The binder covered a largely helical surface of an RNA polymerase sigma-70 region 2 domain-containing protein from Dictyobacter arantiisoli, a hydrophobic patch with charged residues around its rim. All structures and binding outcomes here were predicted by computer, and none was measured.

Target sequence: MAEEQRGERCGGITTDGKVQLCHYLANDDQVRQLLAVIGSYVSHSGLASTRHEVDDITSAIVSATIVRAFDIVETKYQGQGIHPWLLRIAHGMRNEMQARKQ

Starting minibinder, 92 residues: MPPATFDDADRYYREFRAARTVDEHIRAFAEAFVAALEVFGRRTAEFLADGLVEPVVAERGISPRRVRRFRRELARASTPEDVERAYARLVR

Backbone model:
Amino acid sequence: MAEEQRGERCGGITTDGKVQLCHYLANDDQVRQLLAVIGSYVSHSGLASTRHEVDDITSAIVSATIVRAFDIVETKYQGQGIHPWLLRIAHGMRNEMQARKQ
Amino acid sequence: MPPATFDDADRYYREFRAARTVDEHIRAFAEAFVAALEVFGRRTAEFLADGLVEPVVAERGISPRRVRRFRRELARASTPEDVERAYARLVR
């Protein structure tokens, strides 16, 4: 019930990537899944030594991924599926964070 | 006033990106965050907030301690005034 109400503010389901991104981000289960996958990614990458560091880096990547996705969805999204598309963006964000730490 | 829509959240996001003064930034951030809470829910709204502030944090050299305080204040925030206060304390 509450999850359906959040999705309602995104408009009807369409092929518009921006609307699809809105529905994805309004679905807490999908966002939690994204967080878990990226967290596993960080854990196995050698970027972090502690659980605290894993959590911090994961949150930073998720946050950066979401902002980047909003910036580029209208021009770069090609219907691949929002979840796999966000994971590709997250990979790029991880590489950028790794470069900055050096 | 009607509840925020995705169009509202998107518009406020773009206003935040275009803001030029600290006062404009504070107001635009609060509008964007409250709209994001209504459209997406708190988890996503907090991730968006972190993403929006990261360039400001990096540019101004804002300490990790102040960023952690900001996050705690946002987690409790429910009104535009709460959000404005939290962001103002981060950037001032």

The binder's Phe6, Phe40, Phe47 and Leu48 lay across the patch, which included target Cys22, Leu25, Leu35, Val62, Ile66 and Phe70. At the rim, binder Asp10, Arg17 and Arg43 formed salt bridges with target Lys18, Asp71 and Asp28, respectively, while the binder's backbone hydrogen-bonded to target Arg9.

## Positions 4, 17 and 43

The first candidate combined Ala4Glu, Arg17Gln and Arg43Val, and it scored far below the starting design. Both arginines' salt bridges disappeared, although Val43 still rested against target Asp28 and Val31. The pose shifted, and the binder's N-terminal segment lost its hydrogen bonds to target Arg9. The lost charge pairs may have mattered, but no single mutation could be blamed.

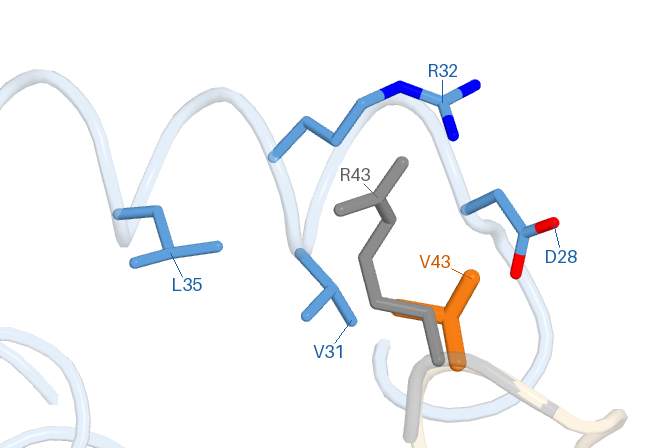
Arg43Val is shown beside target Asp28, Val31, Arg32 and Leu35, with the old side chain gray, the new one orange and target residues blue. Each close-up shows one of several predicted models, with close polar atoms joined by dashes; the text counts only contacts that most of the models share.

## Glutamate at 43

With Arg43Glu alone, predicted affinity fell sharply. The arginine, on binder helix 3, had paired with target Asp28 and lain against Val31 and the like-charged Arg32, whereas glutamate only grazed Leu35. Repulsion from Asp28 probably outweighed any attraction to Arg32.

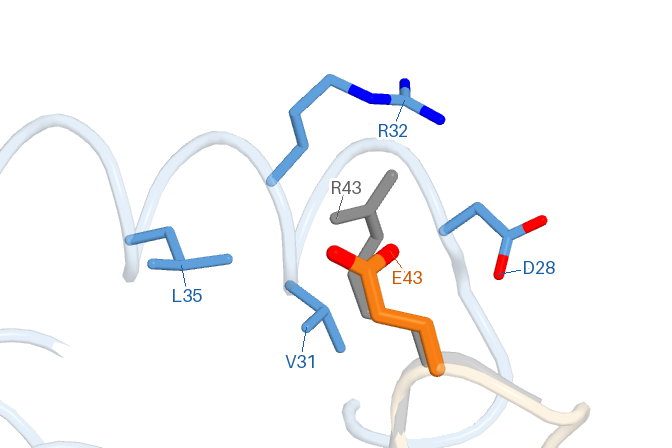
Arg43Glu appears with target Asp28, Val31, Arg32 and Leu35.

## Aspartate at 43

Arg43Asp also scored far below the incumbent, still the starting design. The binder could not be placed reliably, leaving no new contacts to interpret. A short acidic side chain would plausibly repel target Asp28 while offering little nonpolar surface to Val31.

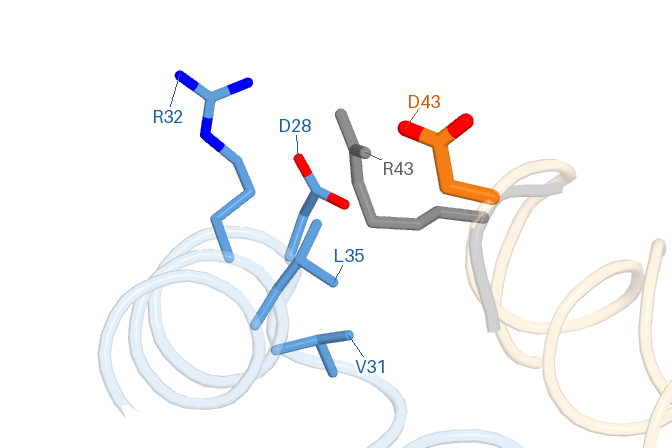
Arg43Asp is overlaid on the incumbent's pose near target Asp28, Val31, Arg32 and Leu35.

## Tyrosine at 48

Leu48Tyr left predicted affinity about the same and was not kept. Like leucine, the tyrosine on helix 3 covered target Ile66 and Phe70, and it also reached Val67, while binder Arg43 slipped off target Val31. There was apparently room for a ring, but no net benefit.

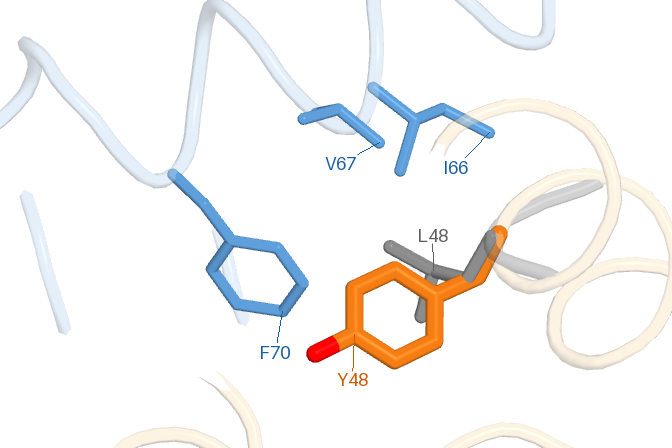
Leu48Tyr faces target Ile66, Val67 and Phe70.

## Leucine at 47

Predicted affinity rose with Phe47Leu, and this candidate became the incumbent. The phenylalanine on helix 3 had touched target Val31, Leu35, Ser59, Val62 and Ile66. Leucine retained only Leu35 and Val62, along with the backbone hydrogen bond to Ser63. The contacts alone did not explain the gain, though a smaller aliphatic group may have fitted more comfortably between the target's helices.

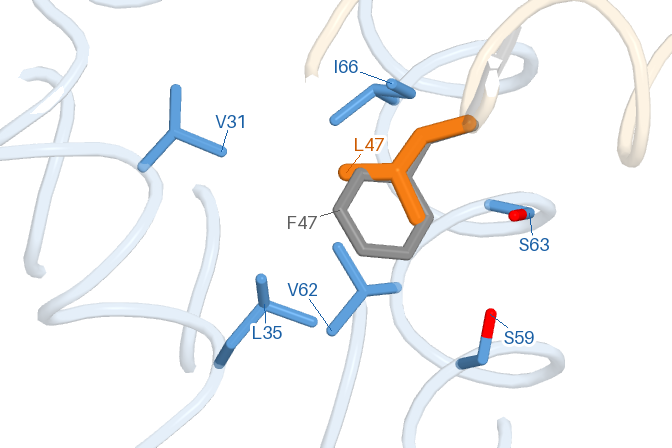
Phe47Leu sits among target Val31, Leu35, Ser59, Val62, Ser63 and Ile66.

## Threonine at 39

Val39Thr, made on the Leu47 background, was predicted to destabilize the complex. This helix 2 valine had only brushed target Arg9, Cys10, Cys22 and Ala26, and threonine's contacts were similarly light. Binder Glu38 gained a salt bridge to target Arg9, but binder Leu48 lost target Ile66. Partly burying a hydroxyl without a partner may have been the cost.

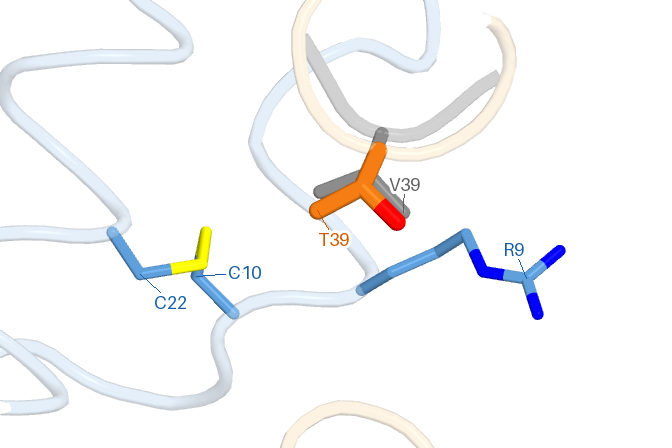
Val39Thr is drawn with target Arg9, Cys10 and Cys22.

## Valine at 40

Phe40Val scored about level with the incumbent, which stayed in place. The smaller side chain on helix 2 kept target Leu25 and Ala26 but no longer reached Cys22 or Phe70. Binder Phe6 also covered that pair, perhaps making the ring at 40 dispensable.

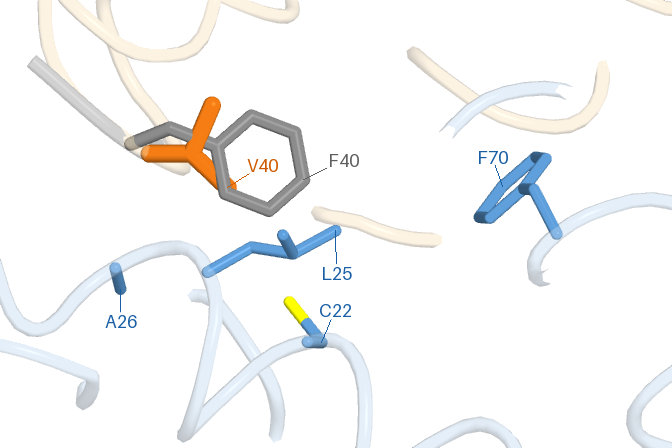
Phe40Val appears beside target Cys22, Leu25, Ala26 and Phe70.

## Positions 3, 43 and 44

Together, Pro3Leu, Arg43Trp and Thr44Ile produced a large decrease in predicted affinity. Leu3, in the binder's opening loop, still touched target Arg9. Tryptophan spread over target Asp28, Val31, Arg32 and Leu35 without the salt bridge, and isoleucine exchanged threonine's hydrogen bond to the target Leu25 backbone for contact with Val31. Lost polar interactions or crowding by adjacent bulky groups could have been responsible.

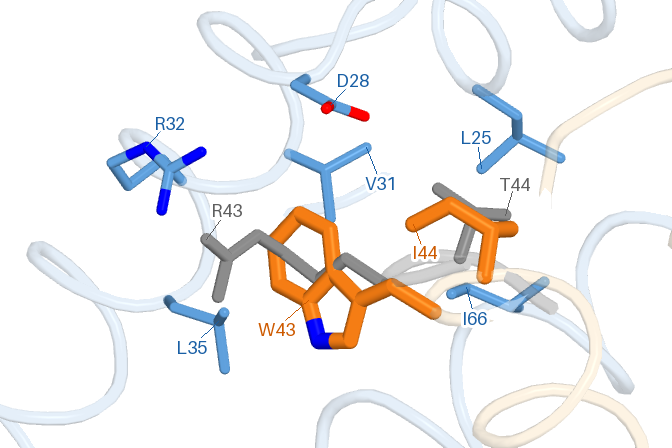
Arg43Trp and Thr44Ile are shown with target Leu25, Asp28, Val31, Arg32, Leu35 and Ile66.

## Glutamate at 58

Predicted affinity hardly moved with Ala58Glu, and the mutation was dropped. The helix 3 alanine had no consistent target contact, and glutamate merely skimmed target Arg100, probably too loosely for the opposite charges to help.

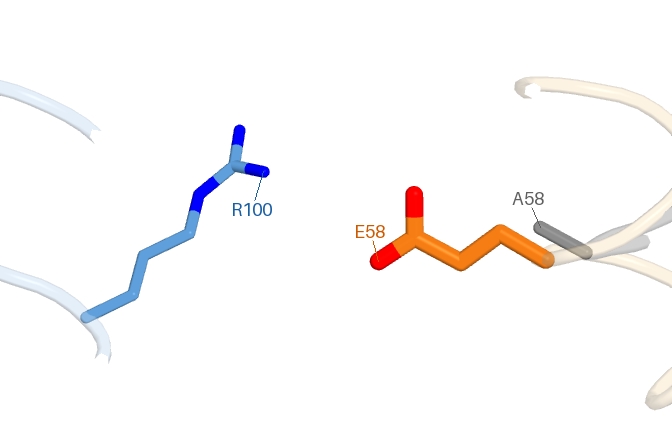
Ala58Glu is drawn near target Arg100.

## Methionine at 6

Phe6Met scored roughly even with the incumbent and did not replace it. Methionine, on helix 1, preserved the main-chain hydrogen bond with target Arg9 and the packing against Lys18, Cys22 and Phe70, and it added Cys10. A flexible hydrophobic chain seemed able to do the ring's job.

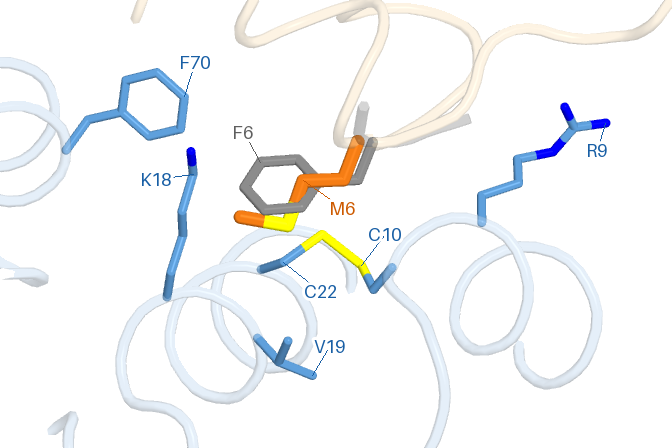
Phe6Met lies among target Arg9, Cys10, Lys18, Val19, Cys22 and Phe70.

## Positions 40, 43 and 50

The candidate carrying Phe40Gln, Arg43Gln and Asp50Glu scored below the incumbent. New hydrogen bonds linked binder Gln40 to target Arg6, Gln43 to target Asp28, and Glu50 to target Ser59 and Ala60. However, the Asp28 salt bridge went, and binder positions 40, 47 and 48 lost their interactions with target Phe70, Ser63 and Ile66, respectively. Polar groups must shed water to pair, so the added bonds may not have repaid those losses.

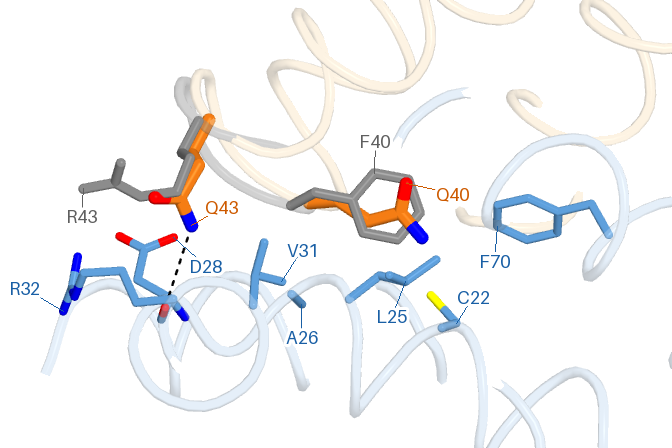
Phe40Gln and Arg43Gln appear with target Cys22, Leu25, Ala26, Asp28, Val31, Arg32 and Phe70.

## Positions 3, 14 and 47

With Pro3Ser, Arg14Gly and Leu47Glu, predicted affinity fell steeply. No dependable pose emerged, despite the removal of binder Arg14's positive charge near target Lys18. Glutamate would put a charge where leucine had met target Leu35 and Val62, and glycine could loosen helix 1, but the effects were not separable.

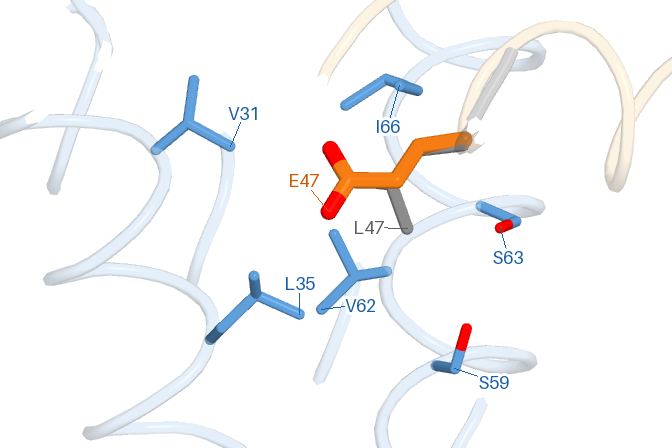
Leu47Glu is overlaid on the incumbent's pose among target Val31, Leu35, Ser59, Val62, Ser63 and Ile66.

## Arginine at 47

Leu47Arg was predicted to destabilize the complex greatly. Arginine hydrogen-bonded to target Ser59, lay against Val62 and Ile66, and kept the backbone bond to Ser63, but it lost Leu35. Holding a charge in this mostly nonpolar site likely cost more than the new bond returned.

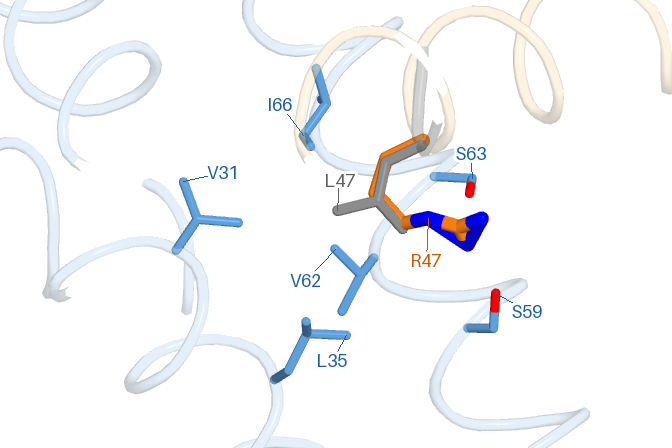
Leu47Arg is shown with target Val31, Leu35, Ser59, Val62, Ser63 and Ile66.

## Positions 38, 43 and 48

Glu38Asp, Arg43Phe and Leu48Tyr together left predicted affinity essentially unchanged, and none was carried forward. Asp38, like the glutamate, only grazed target Arg9, while Tyr48 again reached target Val67. Phe43 gave up the salt bridge and covered target Asp28, Val31, Arg32 and Leu35. The bridge was therefore dispensable in this combination, possibly because aromatic packing compensated.

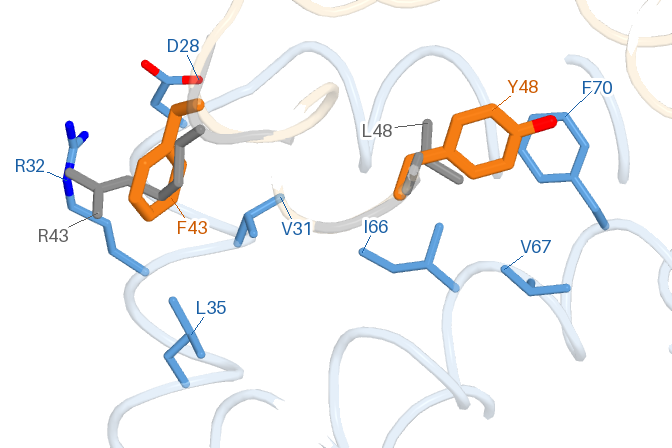
Arg43Phe and Leu48Tyr face target Asp28, Val31, Arg32, Leu35, Ile66, Val67 and Phe70.

## Positions 16, 17 and 38

The combination of Phe16Tyr, Arg17Lys and Glu38Gln scored above the incumbent and replaced it. On helix 1, position 16 made no lasting target contact before or after, and Lys17 preserved the salt bridge to target Asp71. On helix 2, Gln38 made a backbone hydrogen bond to target Arg9, which the incumbent's glutamate had only brushed. That bond may have helped, although the starting design had it too, and no mutation was tested alone.

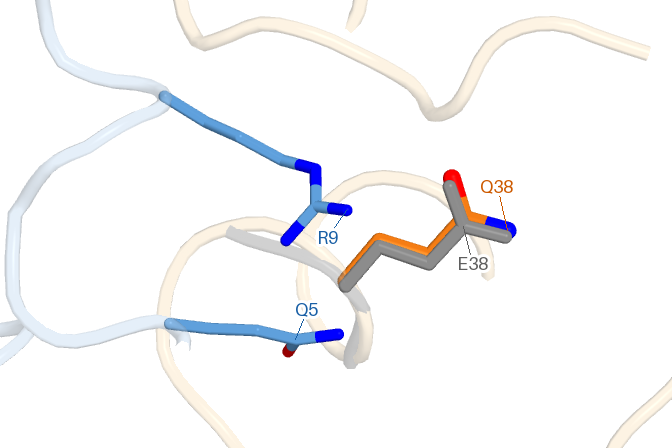
Glu38Gln is drawn with target Gln5 and Arg9.

## Serine at 50

Asp50Ser scored about the same as the new incumbent and was not adopted. Both side chains made only glancing contact from helix 3 to target Ser63, suggesting that the charge contributed little.

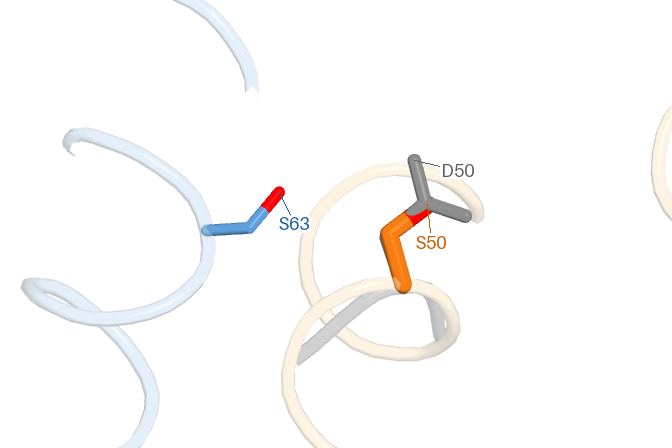
Asp50Ser appears beside target Ser63.

## The resulting design and the target's preferences

The best design carried Phe16Tyr, Arg17Lys, Glu38Gln and Phe47Leu. It scored above the start, and its interface was confidently predicted.

Final sequence: MPPATFDDADRYYREYKAARTVDEHIRAFAEAFVAALQVFGRRTAELLADGLVEPVVAERGISPRRVRRFRRELARASTPEDVERAYARLVR

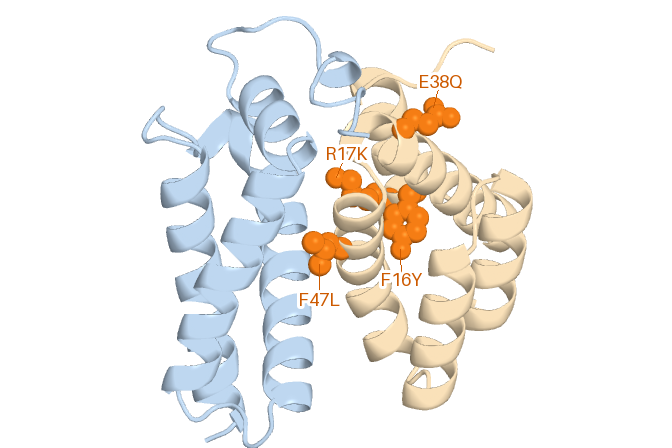
The final complex shows the target in pale blue, the binder in pale orange and side chains changed from the start as orange spheres.

The predictions favored a hydrophobic center built from binder positions 6, 40, 47 and 48. Position 47, against target Leu35 and Val62, preferred leucine to phenylalanine. The others accepted nonpolar or aromatic alternatives: methionine at 6, valine at 40 and tyrosine at 48.

At the rim, the favored design paired Asp10 with target Lys18, Lys17 with target Asp71, and Arg43 with target Asp28, though phenylalanine at 43 was tolerated in one combination. It also held target Arg9 through backbone hydrogen bonds from positions 4, 6 and 38, and the target Leu25 backbone through Thr44.

The predictions argued against an acid at binder position 43, a charge at 47 and threonine in place of Val39. Extra contacts alone were a poor guide, and this surface appeared to favor well-fitting nonpolar side chains in the middle with complementary polar groups around them.